# Reading a minibinder interface on an HPt domain

The target is an HPt domain-containing protein from Sphingomonadaceae: MGQGGNSVVNWTTFGQTRSLIGNDFVKILGHYRDDAARYVVAVEQAYKLRDAVSMVRPAHTLKGDSLQFGGEALGRLAEHIEHSARRCVETQSAPDKLDAEIIRLRPLLIETLAEFERELTRSQPVPLRRPAAAGFGRKQG

The starting design is a 66-residue minibinder: GVSDRAVRTLEQMLQFEPGYLSPLIINFVLSKFPKHEADAISDLLAKYIAGEISREEALRRLKGLQ

Predicted structure:
């Protein structure tokens, strides 16, 4: 069992999504970053207002988008929040038992995005450019 | 007919659970295909996401259009 299961990111899923999207991956990941930040704020504000109905859609979308990019810890946290909010809607009760989960959202998003950025920097193909001065074989170098 | 690239793309998308495929990502990826391929993939994905067909059946149907 690899150590990847202990991280906030599933790198197999990240790589599969990178391969699926292709050359525009960095652009689309940027859209995810912006959307995820907005959904975290929306969940936080809805919870502050004890508004379970308003929590459901942003938590659901944060879950799906995060899981698709391999953000498994964030996706599972969002899934738990979504499930709890839906129960509150079904029982017509206020969401008031998610303080720990809500507090975790923003730090976990930041950590997830930092992991993605480190991987992009490490794995970005960079064409090697040879120094131009190599072509004069008549004299010493 | 449909290309090997269309088949490989559908196979990649089918590695994800139905509930985790983002419509934004689906639409972006499909924008890179001619309309007939994009439509074929979209129709099969919709049935897969709805639970109407399996991964294997979706691939079989797309390969049948090659």
């Amino acid at each position: 069992m690899g150590q990847g299961g202990n991280s906030v990111v599933n790198w197999t899923t990240f790589g599969q999504t990178r391969s699926l999207i292709g050359n525009d991956f960095v652009k689309i990941l940027g859209h995810y970053r912006d959307d995820a930040a907005r959904y975290v704020v929306a969940v936080e504000q809805a919870y502050k207002l004890r508004d379970a109905v308003s929590m459901v859609r942003p938590a659901h979308t944060l879950k799906g988008d995060s899981l698709q990019f391999g953000g498994e810890a964030l996706g599972r946290l969002a899934e738990h929040i979504e499930h709890s909010a839906r129960r509150c809607v079904e029982t017509q009760s206020a969401p008031d038992k998610l303080d720990a989960e809500i507090i975790r959202l923003r730090p976990l998003l930041i950590e997830t995005l930092a992991e993605f950025e480190r991987e992009l920097t490490r794995s970005q193909p960079v064409p090697l450019r040879r120094p131009a001065a190599a072509g004069f074989g008549r004299k010493q170098g | 007919g449909v290309s090997d690239r269309a088949v490989r793309t559908l196979e990649q998308m089918l590695q994800f659970e139905p509930g985790y495929l983002s419509p934004l990502i689906i639409n972006f990826v499909l924008s890179k295909f001619p309309k007939h391929e994009a439509d074929a993939i979209s129709d099969l994905l919709a049935k897969y996401i709805a639970g109407e067909i399996s991964r294997e059946e979706a691939l079989r149907r797309l390969k049948g259009l090659q």

The site is mostly helical, with hydrophobic target residues such as Leu20, Ile21, Ile28 and Phe69 alongside polar Gln16, Ser19, Asp24 and Gln68. The binder meets it with its first two helices and the loop between them.

Each trial makes one swap in the incumbent, the best binder design so far. All structures and effects on binding are computed, and none has been checked by experiment.

## The helices and their connecting loop

What does Phe28Arg do in the binder's second helix?

Prediction: The design ranks about level with the incumbent, which stays. Phenylalanine lies against target Ile21, Asp24 and Ile28, while arginine keeps only Ile28. Despite its positive charge, it forms no salt bridge with target Asp24. The phenyl ring appears dispensable.

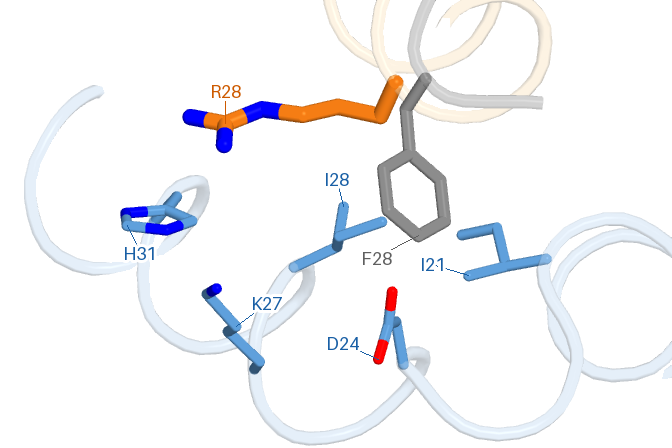
Phe28Arg is shown with the old side chain gray, the new one orange, and target Ile21, Asp24, Lys27, Ile28 and His31 blue. Only one of the repeated predictions is pictured each time, with dashes for its possible hydrogen bonds; some don't hold up in repeat predictions, and the text doesn't count them.

How does Gln15Lys fare in the first helix?

Prediction: Predicted affinity is essentially unchanged, and glutamine stays. Its hydrogen bond to target Gln16 disappears in the variant, where lysine finds no lasting partner, so that bond probably contributes little.

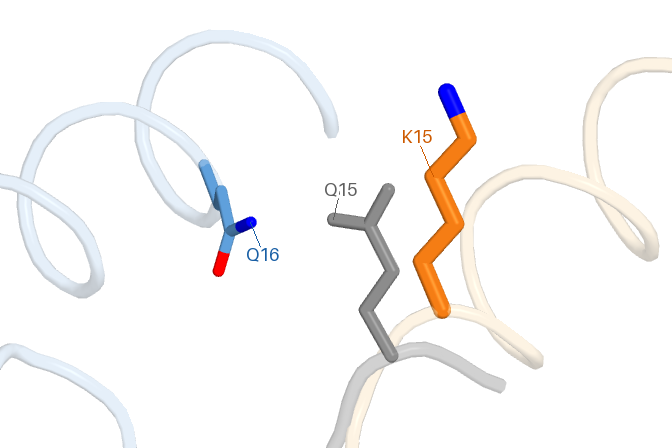
Gln15Lys is shown beside target Gln16.

What follows from Phe16Met in the binder's loop?

Prediction: The modelled interface deteriorates. Phenylalanine rests on target Gln16 and Thr17, whereas methionine reaches only Gln16. A flexible chain may cover this surface less well than a broad, rigid ring.

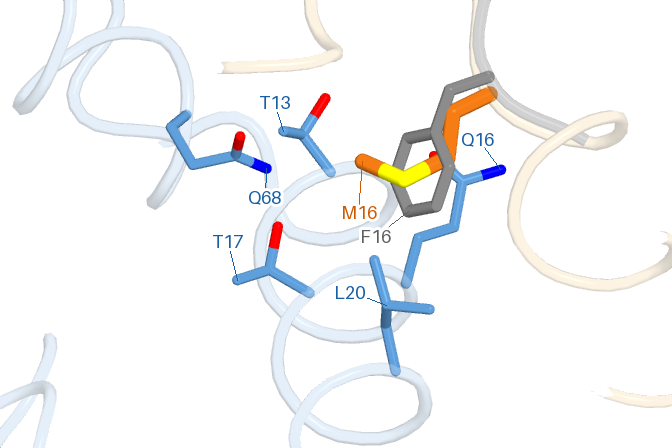
Phe16Met is shown near target Gln16 and Thr17, with the old binder laid onto the new pose.

Back in the second helix, what about Phe28His?

Prediction: This design is expected to be a stronger binder and becomes the incumbent. Histidine gives up target Ile21, stays against Asp24 and Ile28, and adds a hydrogen bond to Asp24. A ring that both packs and donates a hydrogen bond seems to suit this partly acidic patch, and neither phenylalanine nor arginine makes that bond.

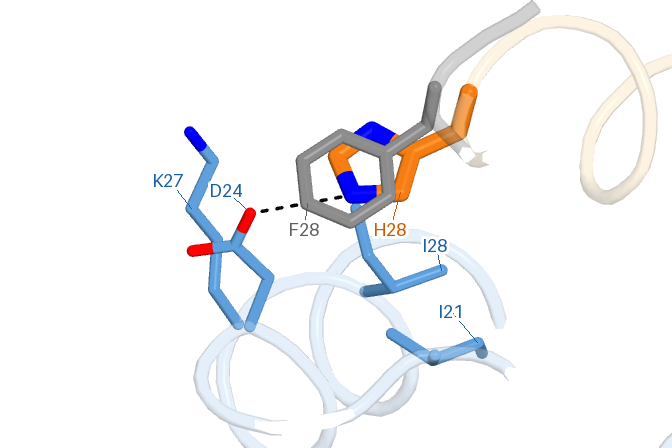
Phe28His is shown with target Ile21, Asp24, Lys27 and Ile28.

With binder His28 in place, how does Gln15Asn compare?

Prediction: It ranks lower. Both the incumbent's glutamine and the shorter asparagine only graze target Gln16, so the contacts leave the drop unexplained.

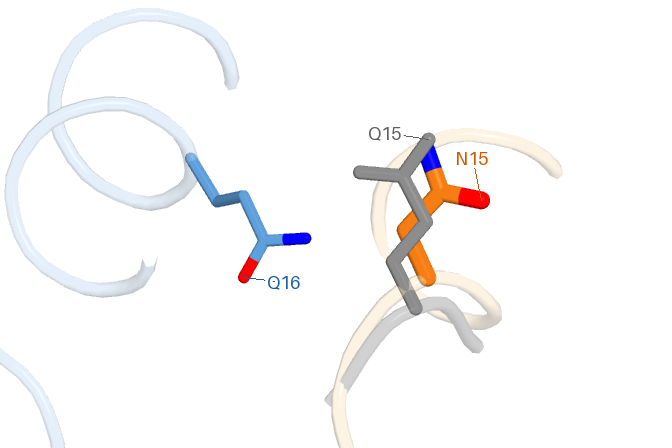
Gln15Asn is shown next to target Gln16.

What is the effect of Phe16Leu in the loop?

Prediction: Predicted affinity decreases sharply. Leucine keeps target Gln16 but loses Thr17, and binder Tyr20 loses a hydrogen bond to target Arg76. Hydrophobicity alone seems insufficient here, and the ring may also help position the rest of the loop.

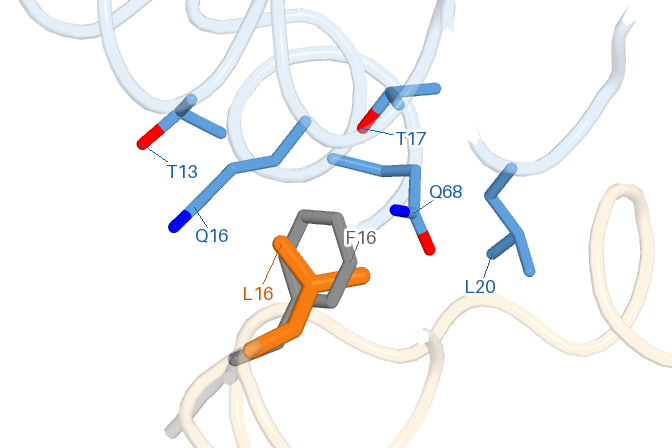
Phe16Leu is shown with target Thr13, Gln16, Thr17, Leu20 and Gln68.

## Around target Leu20 and Ile21

What happens with Ile25Glu in the second helix?

Prediction: The design ranks far lower. Isoleucine nestles against target Ile21, Gln68 and Phe69, but the glutamate variant cannot be placed reliably on the target, so its contacts are unknown. The cost of burying a charge among largely nonpolar neighbours is a plausible cause.

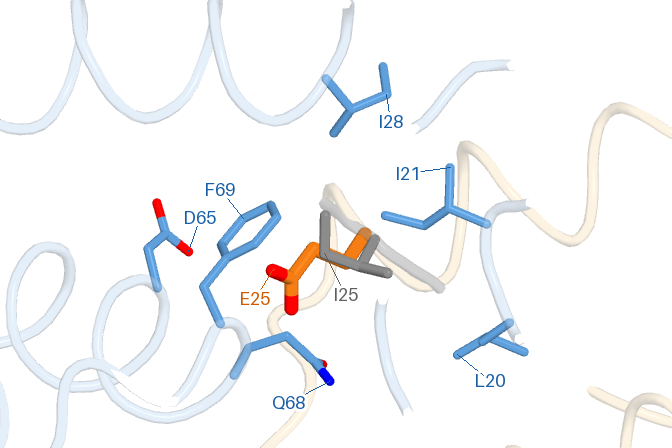
The Ile25Glu variant is laid onto the earlier design's pose, near target Ile21, Gln68 and Phe69.

How does the first helix respond to Gln12Ile?

Prediction: The swap is predicted to destabilize the complex greatly. Isoleucine still meets target Leu20 but cannot reproduce glutamine's hydrogen bond to Ser19. Binder Tyr20 also loses its packing with target Thr13 and its hydrogen bond to Glu72, suggesting that glutamine helps hold the wider interface in register.

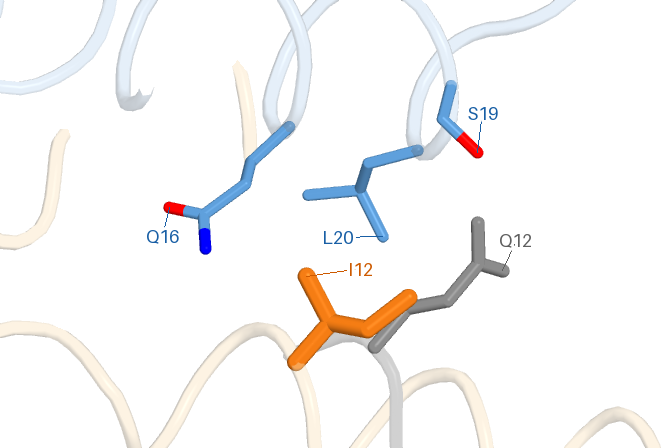
Gln12Ile is shown with target Gln16, Ser19 and Leu20.

One position along, what does Met13Gly do?

Prediction: A much weaker binder is expected. Methionine leans on target Leu20, which glycine scarcely reaches. Removing the side chain probably costs hydrophobic packing, and glycine's flexibility may also loosen the helix.

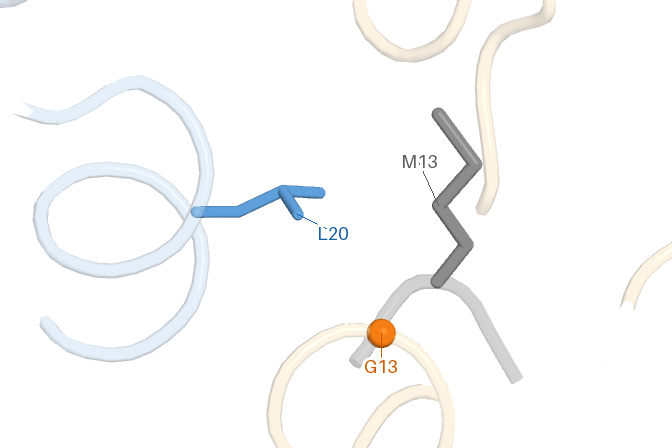
Met13Gly is shown beside target Leu20.

Where does Val29Tyr, in the second helix, leave the design?

Prediction: It ranks lower. Valine contacts target Leu20, while tyrosine lies against both Leu20 and Ile21 and hydrogen-bonds to their backbone. Binder Phe16 also gains target Gln68, and binder Leu24 gains target His31. However, binder Gln12 loses its bond to target Ser19, and binder Met13 and Phe16 part from target Leu20 and Thr17, respectively. The bulky ring may win its contacts by unsettling others.

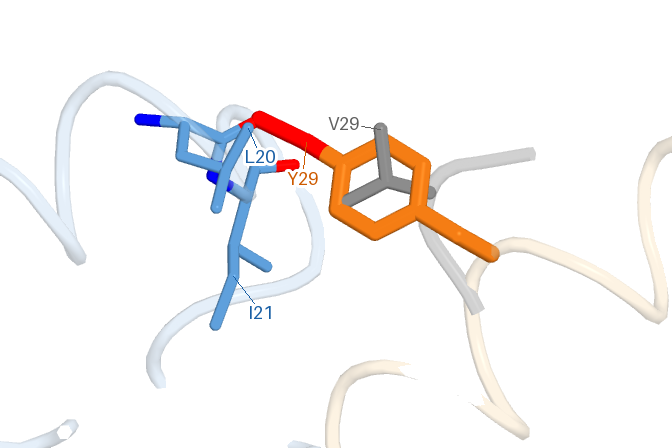
Val29Tyr is shown with target Leu20 and Ile21.

## The loop and the third helix

What comes of Phe16Val in the loop?

Prediction: The modelled interface deteriorates severely. Valine touches target Gln68 in place of Gln16 and Thr17, and binder Tyr20 leaves target Thr13. As with methionine and leucine, a smaller, nonaromatic side chain seems unable to fill the ring's role.

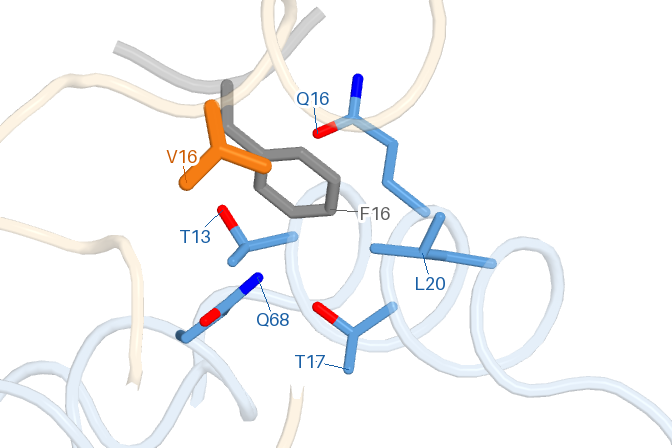
Phe16Val is shown with target Thr13, Gln16, Thr17, Leu20 and Gln68.

Further along the loop, how does Gly19Glu fare?

Prediction: Predicted affinity increases, and the swap joins His28 in the incumbent. Glycine only brushes target Leu67, and glutamate makes similarly faint contact with target Gly64 and Arg76. Attraction to the positive arginine may help, though the contacts do not settle this. The gain comes even as binder Phe16 loses target Thr17 and binder Tyr20 loses target Thr13, so neither contact alone seems decisive.

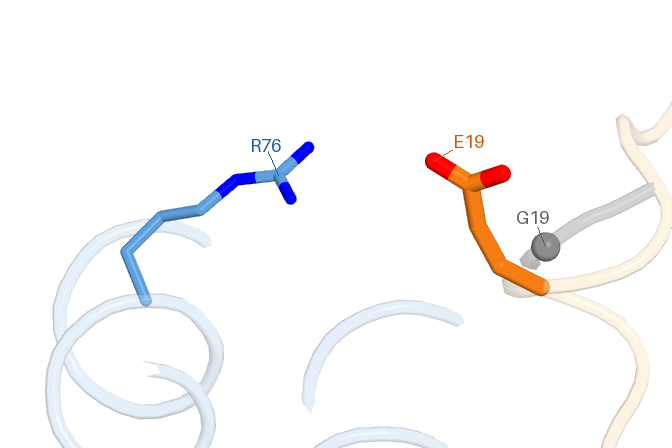
Gly19Glu is shown beside target Arg76.

What does Ser42Gly do in the third helix?

Prediction: The ranking hardly moves, and the incumbent stays. Neither residue has a persistent contact with the target, which fits a position outside the interface.

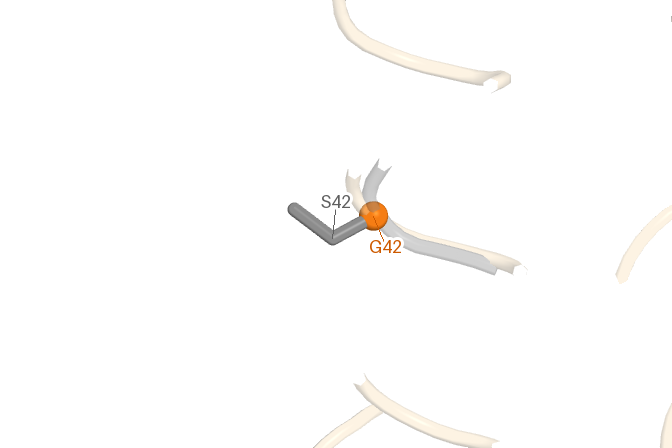
Ser42Gly is shown with no target residue close enough to be drawn.

## The second helix and the loop leading into it

How does Val29Tyr behave now that the binder carries Glu19?

Prediction: It ranks far lower than the incumbent. Tyrosine again extends valine's packing from target Leu20 to Ile21 and bonds to the backbone of both. No losses appear elsewhere this time, so the contacts do not account for the penalty, although excess bulk remains a possibility.

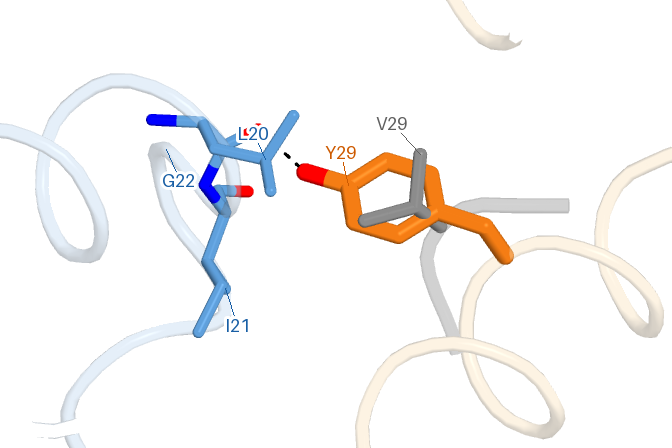
Val29Tyr is shown with target Leu20, Ile21 and Gly22.

What is the result of Ser22Pro in the loop?

Prediction: This swap is predicted to destabilize the complex substantially. Serine sits against target Asp65 and Gln68, with a hydrogen bond to the former and a backbone hydrogen bond to the latter. Proline retains only the packing with Gln68, and its lack of a hydroxyl and a backbone NH probably explains the lost bonds. New contacts from binder Phe16 to target Thr17 and Leu20 do not compensate.

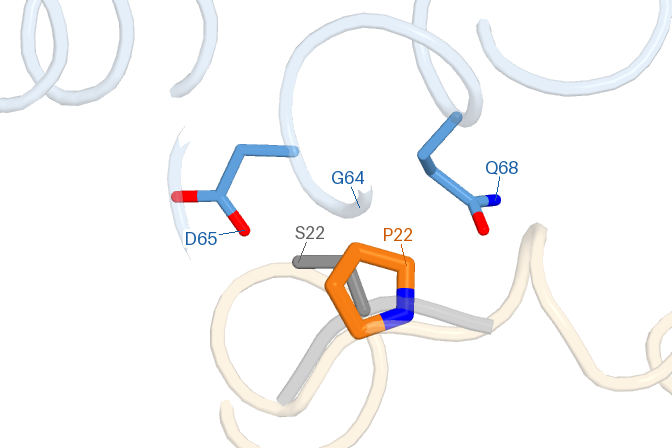
Ser22Pro is shown with target Gly64, Asp65 and Gln68.

What does Ile25Val do in the second helix?

Prediction: The modelled interface improves greatly, and this design becomes the incumbent. Valine, one carbon smaller, meets the same target residues: Ile21, Gln68 and Phe69. Meanwhile binder Phe16, Glu19 and Tyr20 gain packing with target Thr17, Leu67 and Thr13, respectively. A compact side chain that stays nonpolar, unlike glutamate, may let the loop settle closer.

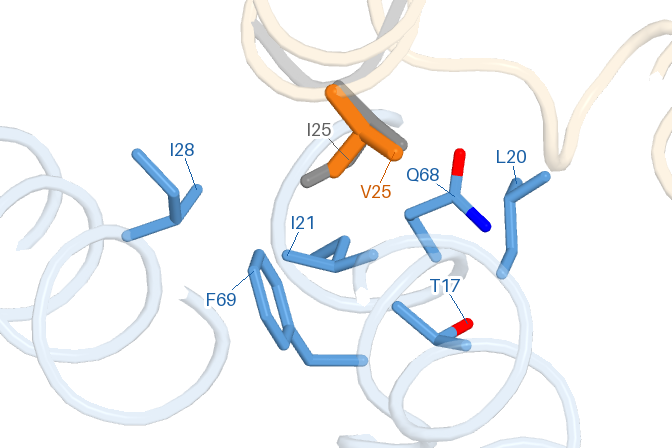
Ile25Val is shown with target Thr17, Leu20, Ile21, Ile28, Gln68 and Phe69.

## The whole interface

The best design overall carries Phe28His, Gly19Glu and Ile25Val. It ranks far higher than the start, and its interface is modelled with confidence.

Its sequence is: GVSDRAVRTLEQMLQFEPEYLSPLVINHVLSKFPKHEADAISDLLAKYIAGEISREEALRRLKGLQ

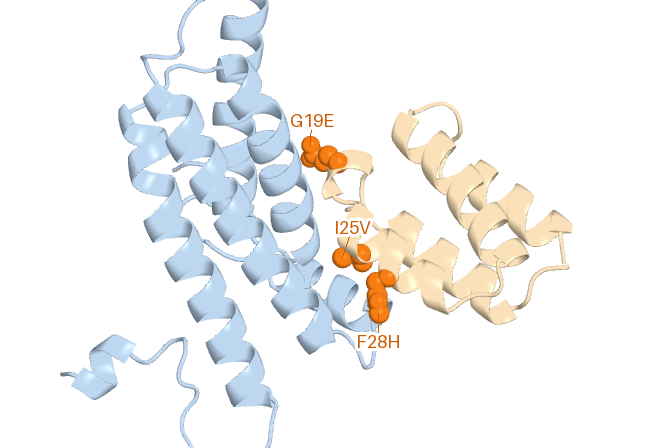
The whole final complex is shown with the target pale blue, the binder pale orange, and the side chains from Gly19Glu, Ile25Val and Phe28His as orange spheres.

What, then, does this target want? The predictions favor close-fitting nonpolar side chains over its hydrophobic patch: binder Val25 against target Ile21 and Phe69, and binder Met13 and Val29 against target Leu20. Over target Gln16 and Thr17, they favor the aromatic ring of binder Phe16.

Around that core they favor matched polar groups, with binder Gln12, Ser22 and His28 hydrogen-bonding to target Ser19, Asp65 and Asp24, respectively. In the final model, binder Glu19 forms a salt bridge with target Arg76, though it also lies near the like charge of target Glu79. Binder Tyr20 bonds to target Glu72 and Arg76, binder Leu24 rests on target Ile28, His31 and Tyr32, and binder Lys32 pairs with target Asp24, but no trial varies these three binder positions.

In the binder, the predictions argue against a negative charge at 25, bulky tyrosine at 29, glycine at 13, asparagine at 15, smaller nonaromatic residues at 16, and swaps that remove the hydrogen bonds at 12 or 22.